Interviewer: The target is the bacterial transcriptional regulator MraZ: MFIGEYQHNLDAKKRLAIPAKFRKELGKDAILTRGLDNCLFVFPSEQWKDLATKLGQNPGRSYTRLLLSGASEVDFDSLGRILVPDNLKDYAGLKKETVIIGVLNRLEIWDAKKWNNYKLNLEKDSDKVAEKLEELGII

The starting nanobody is: QVQLQESGGGLVQAGGSLRLSCAASGNVFNILFMGWYRQAPGKEREFVAGILIDFIDYADSVKGRFTISRDNAKNTVYLQMNSLKPEDTAVYYCAALSAQTAEYYWGQGTQVTVSS

Predicted complex (target, then binder):
Amino acid sequence: MFIGEYQHNLDAKKRLAIPAKFRKELGKDAILTRGLDNCLFVFPSEQWKDLATKLGQNPGRSYTRLLLSGASEVDFDSLGRILVPDNLKDYAGLKKETVIIGVLNRLEIWDAKKWNNYKLNLEKDSDKVAEKLEELGII
Amino acid sequence: QVQLQESGGGLVQAGGSLRLSCAASGNVFNILFMGWYRQAPGKEREFVAGILIDFIDYADSVKGRFTISRDNAKNTVYLQMNSLKPEDTAVYYCAALSAQTAEYYWGQGTQVTVSS
């Protein structure tokens, strides 16, 4: 189970330290792939295998080919870092500052500014929904 | 674990338009794929359009006429169907693939009927 938020920097060689707590839950290797909202997803390799099998049941779909070919198997080095391939770094718009979050079944890697903006927008939307429900007398 | 509710089907004249919606509920956090399939009477269910992460694909028969979109915040996928033809008549099913279970989930379907 992956829980928490950690700030780390992407180094000049595009390596990123993954917290030891998360590495323990990921196992010996992991799959790095495109994620929703222009972040990156990190899956345990076994969980990714199950997903890839289900995706492969629809051969010839362009989205299956593009997702699988763009995914990257990553190993942890002796300092617990992974290499972020250029295609995934560019997709997520990663700069120097990153945020790694645990979201139960996976990790997500975000550009730090993008993540902070995403959180700010979620807080605004929650306030608007709560305010509207009170106005209507529902809560 | 995942429930899908389609809406927006109905009867429309050829050349017309419809917009289908599919809202996901339940364990929605792990939905990576959402899409549309259709099944005409006496035929097998066929792929129409889908979104996997940020990748979109369409069946050749609907390219240029149908547009799929997804609202991740609402866990809802939309299918804008333009220039409808009688051969588009079918029950349209929403489908989702869960990363957690590695299973496809299906809605109950919505009827689209295109009259000439």
């Amino acid at each position: 189970m992956f829980i928490g938020e950690y700030q780390h920097n992407l180094d000049a060689k595009k390596r990123l330290a993954i917290p030891a707590k998360f590495r323990k839950e990921l196992g010996k290797d992991a799959i790095l792939t495109r994620g929703l909202d222009n972040c990156l997803f990190v899956f345990p390799s076994e969980q990714w295998k199950d997903l890839a099998t289900k995706l492969g049941q629809n051969p010839g779909r362009s989205y299956t080919r593009l997702l699988l070919s763009g995914a990257s198997e990553v190993d942890f080095d002796s300092l617990g870092r992974i290499l972020v391939p250029d295609n995934l770094k560019d997709y997520a718009g990663l700069k120097k500052e990153t945020v790694i979050i645990g979201v139960l079944n996976r990790l997500e890697i975000w550009d730090a500014k993008k993540w902070n903006n995403y959180k700010l927008n979620l807080e605004k939307d929650s306030d608007k929904v709560a305010e509207k429900l009170e106005e209507l007398g529902i809560i | 674990q995942v429930q899908l509710q389609e809406s927006g089907g109905g009867l429309v004249q050829a050349g017309g338009s419809l917009r289908l919606s599919c809202a996901a509920s339940g364990n929605v956090f792990n939905i990576l794929f959402m899409g549309w399939y259709r099944q005409a009477p006496g035929k097998e269910r066929e792929f129409v359009a889908g979104i996997l992460i940020d990748f979109i694909d369409y069946a050749d028969s609907v390219k240029g006429r149908f547009t799929i979109s997804r609202d991740n915040a609402k866990n809802t996928v939309y299918l804008q169907m333009n220039s409808l033809k009688p051969e588009d008549t079918a029950v349209y099913y929403c489908a989702a693939l869960s990363a957690q279970t590695a299973e496809y989930y299906w809605g109950q379907g919505t009827q689209v009927t295109v009259s000439s």

Where does it sit?

Designer: Against MraZ's helical residues Leu51, Leu55, Tyr63 and Leu67, and its strand residues Arg34, Phe41 and Arg106. Numbering is sequential along each chain, without an antibody scheme. All structures and binding outcomes here are computed, not measured.

Interviewer: What does Ala99Val do in the binder's CDR3?

Designer: This candidate is superior by the score and becomes the running best. Alanine touches MraZ's Leu51 and hydrogen-bonds through its backbone to Gln47. Valine instead meets Phe41 and Phe43, with a backbone bond to Asn105. Its extra carbons probably suit that aromatic patch, though contacts also shift elsewhere.

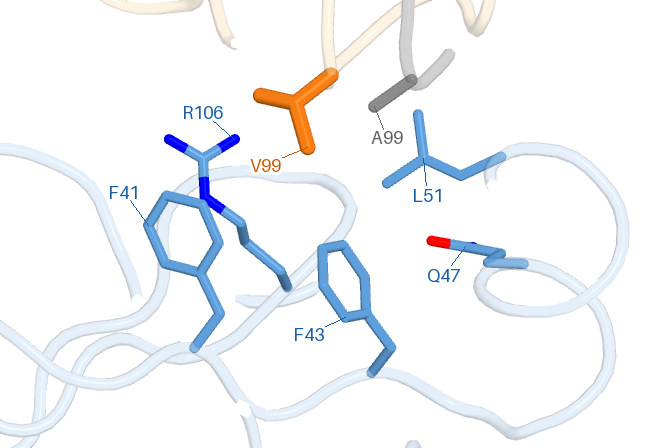
Ala99Val near Phe41, Phe43 and Leu51, with the old side chain gray, the new orange and target residues blue. In every panel, a dashed line is a polar contact in that particular model; a bond that most other predictions lack is treated as absent in the text.

Interviewer: And Ile53Trp with Asp54Leu, in CDR2?

Designer: The pair is inferior by the score. Tryptophan trades isoleucine's contact with MraZ's Leu67 for Gly35, Leu36 and a hydrogen bond to Tyr91. Leucine forfeits aspartate's salt bridge to Arg34 and finds no lasting partner, which may outweigh those gains.

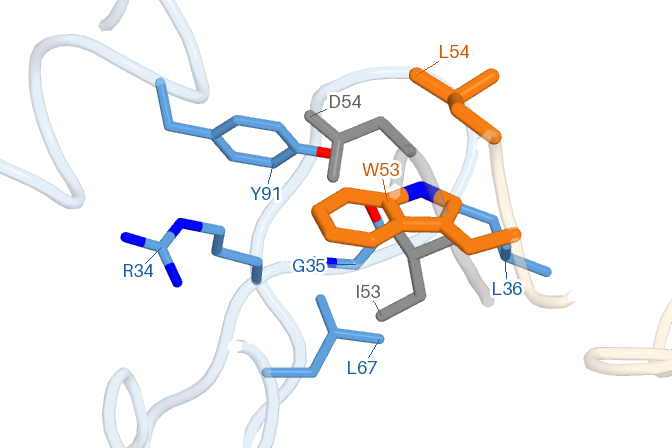
Ile53Trp and Asp54Leu near target Arg34, Leu36 and Tyr91.

Interviewer: What about Asp57Thr in CDR2 with Tyr104Asp in CDR3?

Designer: By the score, it is far inferior, with no reliable placement. In the running best, Asp57 hydrogen-bonds to MraZ's Ser62, while Tyr104 lies against Lys54 and Asn58. Losing either could matter.

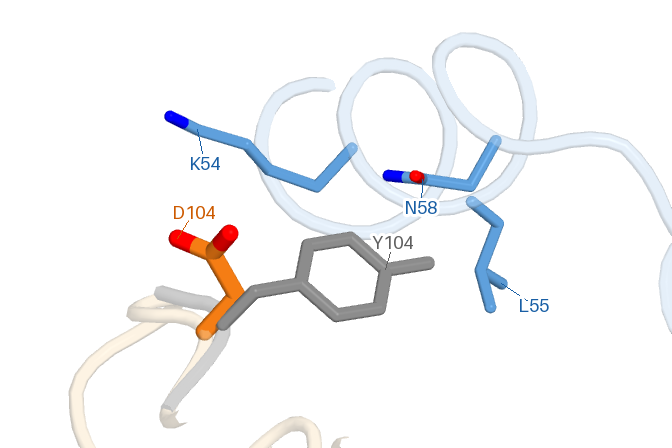
Tyr104Asp laid onto the earlier pose, near target Lys54, Leu55 and Asn58.

Interviewer: Suppose CDR1 takes Leu32Lys, alongside Asp54Glu and CDR3's Leu97Arg?

Designer: That candidate is far inferior by the score, and its pose is uncertain. Both leucines ordinarily touch MraZ's Leu51, and Leu97 also meets Leu55. Charges probably suit that greasy surface poorly, though lengthening the binder's partner for Arg34 could contribute.

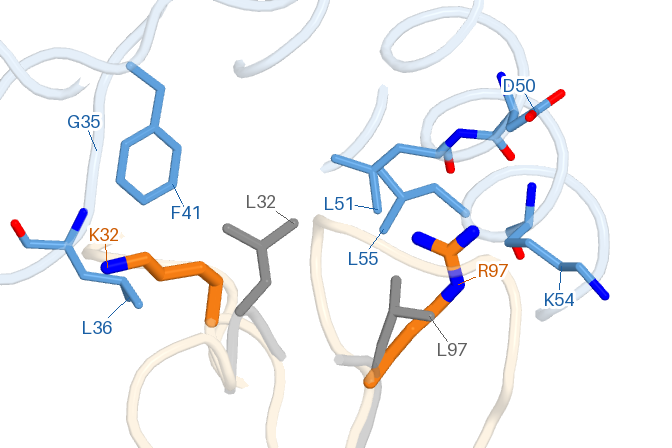
Leu97Arg and Leu32Lys laid onto the earlier pose, near target Leu51 and Leu55.

Interviewer: How do Phe33Leu in CDR1 and Ile53Leu fare?

Designer: Together they are superior by the score, and both join the running best. Leu33 keeps phenylalanine's contact with MraZ's Tyr63. Leu53 still meets Arg34 but exchanges Leu67 for Gly35 and Leu36. The shapes may fit better, but neither mutation can be credited separately.

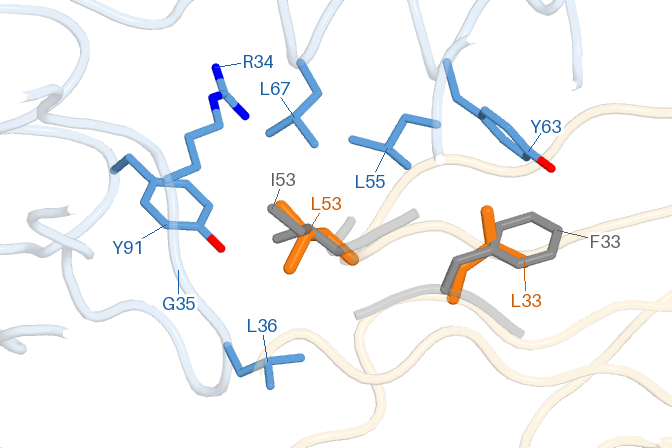
Ile53Leu and Phe33Leu near target Arg34, Gly35, Leu36 and Tyr63.

Interviewer: What happens with Phe55Gly and Ile56Met in CDR2?

Designer: The score is about level, so the running best stays. Glycine gives up phenylalanine's packing against MraZ's Tyr63 and Leu66, while either residue at 56 only grazes Tyr63. The phenyl ring seems dispensable.

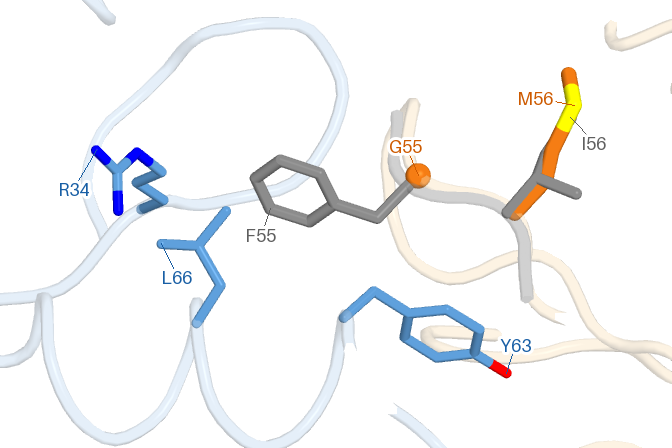
Phe55Gly and Ile56Met near target Arg34, Tyr63 and Leu66.

Interviewer: And Phe55Ile, Val99Tyr and Tyr104Leu together?

Designer: They are far inferior by the score, yielding no dependable pose. Tyrosine may be too large for valine's place against MraZ's Phe41 and Phe43. The rings that meet Tyr63 and Lys54 also disappear, so the cause is unresolved.

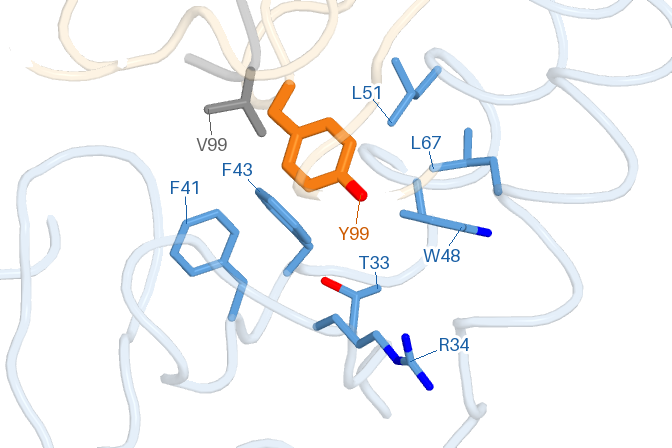
Val99Tyr near target Phe41, Phe43 and Trp48.

Interviewer: What about Phe55Asp alone?

Designer: Superior by the score, it becomes the running best. Aspartate loses the ring's contact with MraZ's Leu66, retains Tyr63 and forms a salt bridge with Arg34. Pairing with that positive charge appears more useful here than hydrophobic bulk.

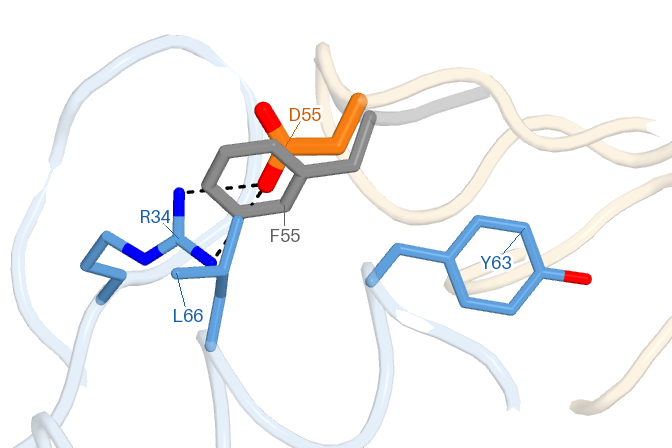
Phe55Asp near target Arg34, Tyr63 and Leu66.

Interviewer: Take Tyr58Ala in CDR2 with Tyr104Gln.

Designer: This candidate is far inferior by the score and cannot be placed with confidence. The binder's Tyr58 has no persistent target contact, whereas Tyr104 rests on MraZ's Lys54 and hydrogen-bonds to its backbone. That points toward 104, although Tyr58 might support the nanobody's own structure.

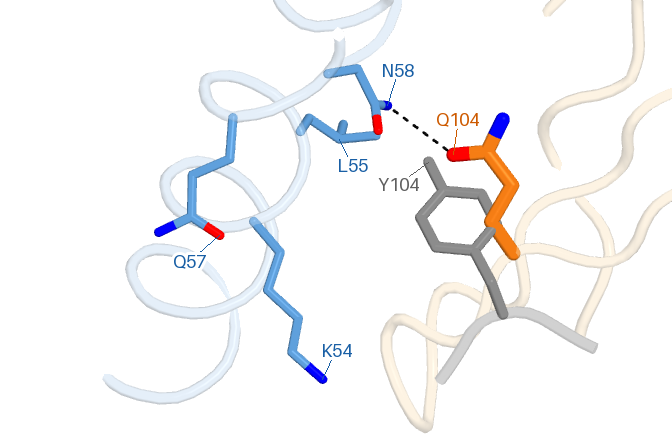
Tyr104Gln near target Lys54, Leu55 and Asn58.

Interviewer: Does Phe29Ser in CDR1 change anything?

Designer: The score hardly moves, and it is not kept. Both side chains merely brush MraZ's Leu36, so the ring apparently contributes little.

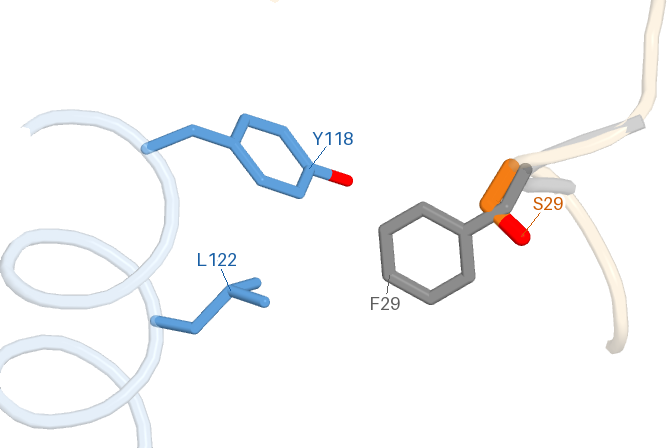
Phe29Ser with target Tyr118 and Leu122.

Interviewer: And Ser98Thr in CDR3?

Designer: It is inferior by the score. Either residue makes only marginal contact with MraZ's Leu51, and a few contacts even appear elsewhere. The contacts don't explain this result.

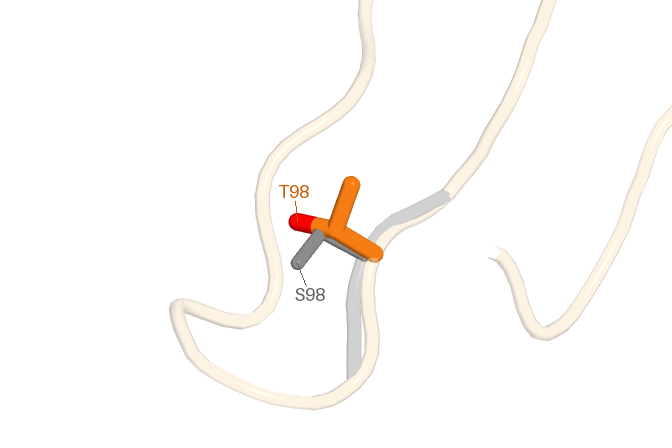
Ser98Thr, with no target residue close enough to draw.

Interviewer: How about Glu103Gln, also in CDR3?

Designer: It roughly ties by the score, leaving the running best unchanged. Glutamate by now scarcely reaches MraZ's Lys54, and glutamine has no stable contact, so the charge seems expendable.

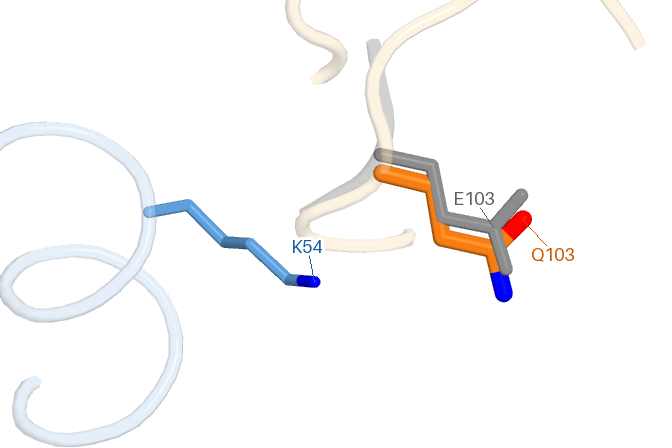
Glu103Gln near target Lys54.

Interviewer: What do Ile56Val and Asp57Ile do?

Designer: They make a candidate inferior by the score. Valine loses only a glancing touch on MraZ's Tyr63. Isoleucine packs against Ser62, Tyr63 and Leu66, but cannot reproduce aspartate's hydrogen bonds to Ser62's side chain and backbone. That loop probably prefers a polar partner.

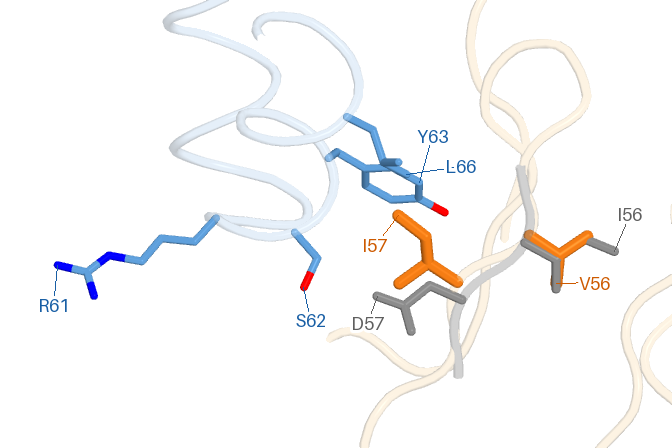
Asp57Ile and Ile56Val near target Ser62, Tyr63 and Leu66.

Interviewer: And Gln100Asn with Tyr104Ser, both in CDR3?

Designer: By the score they are far inferior, with no trustworthy pose. Gln100 bonds to MraZ's Asn105 through its backbone, which asparagine could in principle preserve. Removing the ring against Lys54 is the likelier cause, though it is not isolated.

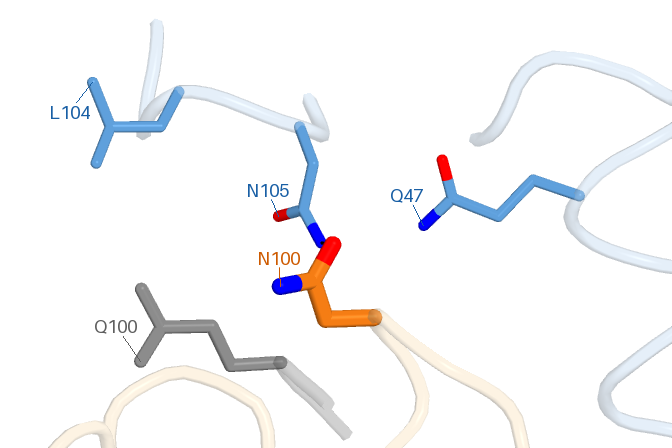
Gln100Asn near target Gln47, Leu104 and Asn105.

Interviewer: What does Asn30Asp do in CDR1?

Designer: It comes out inferior by the score. A hydrogen bond to MraZ's Arg106 becomes a salt bridge, but elsewhere the binder's Leu52 loses Leu67 and Asp57 loses its bond to Ser62's backbone. The new charge pair may cost more in fit than it returns.

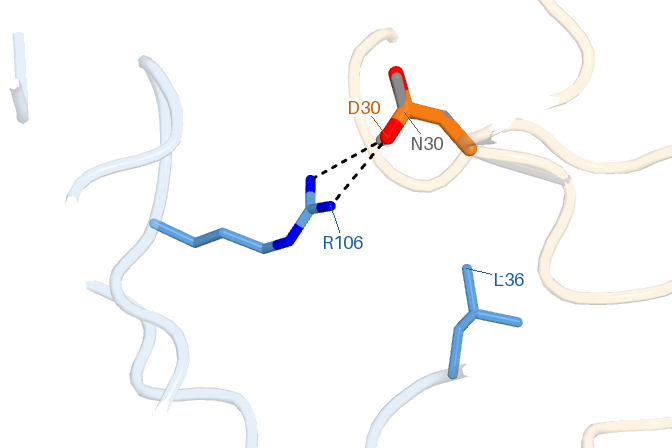
Asn30Asp near target Leu36 and Arg106.

Interviewer: What if Phe29Ser and Glu103Gln are combined with Tyr104Trp?

Designer: The combination is superior by the score, and all three enter the running best. Ser29 and Gln103 remain peripheral. Tryptophan keeps tyrosine's packing and backbone bond at MraZ's Lys54, while its broader ring also reaches Leu55 and Asn58. Since the other two are neutral individually, tryptophan probably drives the gain.

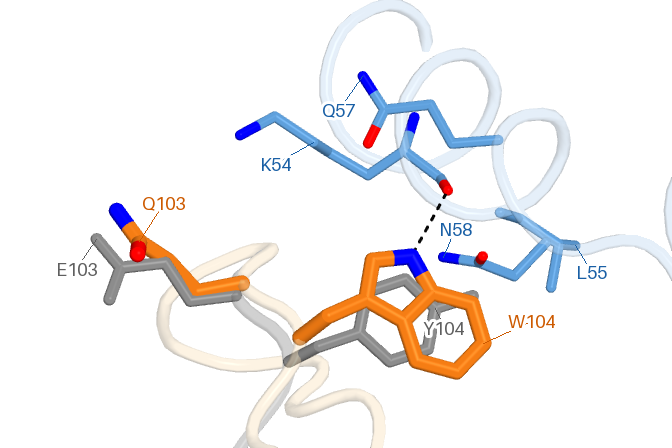
Tyr104Trp and Glu103Gln near target Lys54, Leu55 and Asn58.

Interviewer: How does Leu52Ala fare in CDR2?

Designer: The score rates it inferior. Leucine spans MraZ's Leu55, Tyr63 and Leu67, and alanine falls short of Leu55, probably leaving a gap. The binder's framework Asp60 also loses its salt bridge to Arg61.

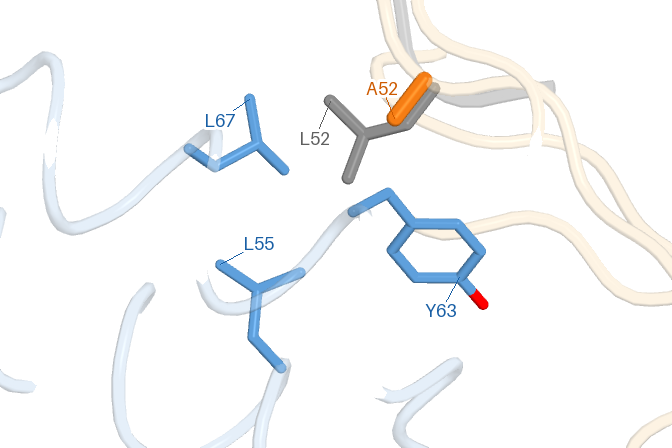
Leu52Ala near target Leu55, Tyr63 and Leu67.

Interviewer: And Asn30Ser with Trp104Tyr?

Designer: That pair is far inferior by the score. Serine loses the hydrogen bond to MraZ's Arg106, and tyrosine keeps Lys54 but loses Leu55 and Asn58. Earlier running bests tolerate tyrosine, so losing Asn30 may well contribute.

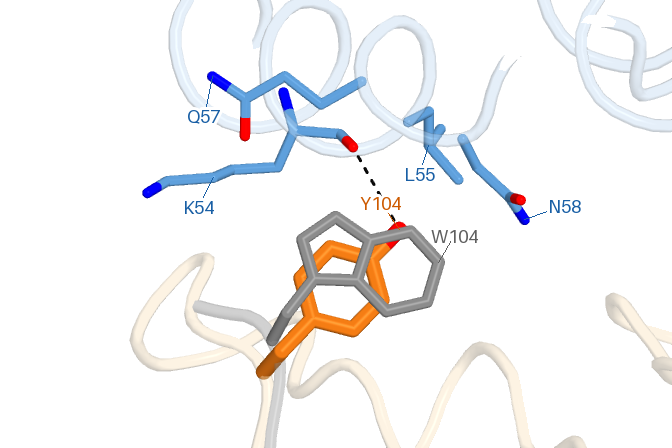
Trp104Tyr near target Lys54, Leu55 and Asn58.

Interviewer: Which design is best overall?

Designer: The one carrying Phe29Ser, Phe33Leu, Ile53Leu, Phe55Asp, Ala99Val, Glu103Gln and Tyr104Trp. It is far superior to the start by the score, with a confident predicted interface.

Its sequence is: QVQLQESGGGLVQAGGSLRLSCAASGNVSNILLMGWYRQAPGKEREFVAGILLDDIDYADSVKGRFTISRDNAKNTVYLQMNSLKPEDTAVYYCAALSVQTAQWYWGQGTQVTVSS

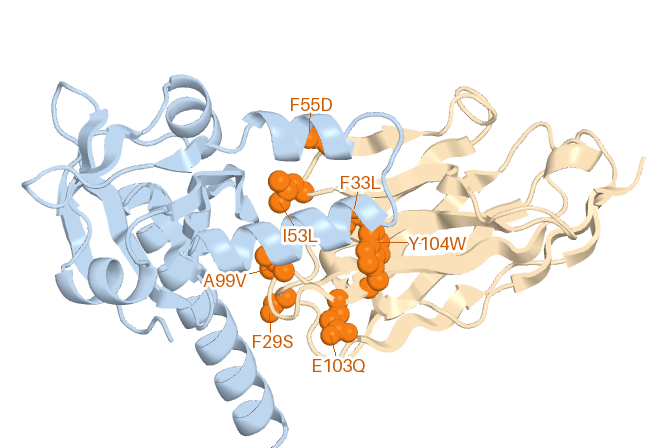
The whole final complex, with MraZ pale blue, the binder pale orange and side chains differing from the start as orange spheres.

Interviewer: So what does MraZ want from a binder?

Designer: The predictions favor a hydrophobic center with well-placed polar partners around it. The binder's Leu32, Leu33, Leu52 and Leu97 cover MraZ's Leu51, Leu55, Tyr63 and Leu67, while Leu53 lies along the strand at Gly35. Position 99 suits a compact valine against Phe41 and Phe43. Position 104 appears to need a large aromatic, preferably tryptophan, beside Lys54 and Leu55.

Around that center, they favor the binder's Asp55 facing Arg34, Asp57 bonding to the Ser62 loop, and neutral Asn30 facing Arg106. Positions 29 and 103 are tolerant.

They disfavor shortening Leu52, threonine at 98 and aspartate at 30, despite its salt bridge. Charges in the leucine patch, tyrosine at 99, replacing Asp57 and removing the ring at 104 also look risky, though that evidence comes from combined mutations.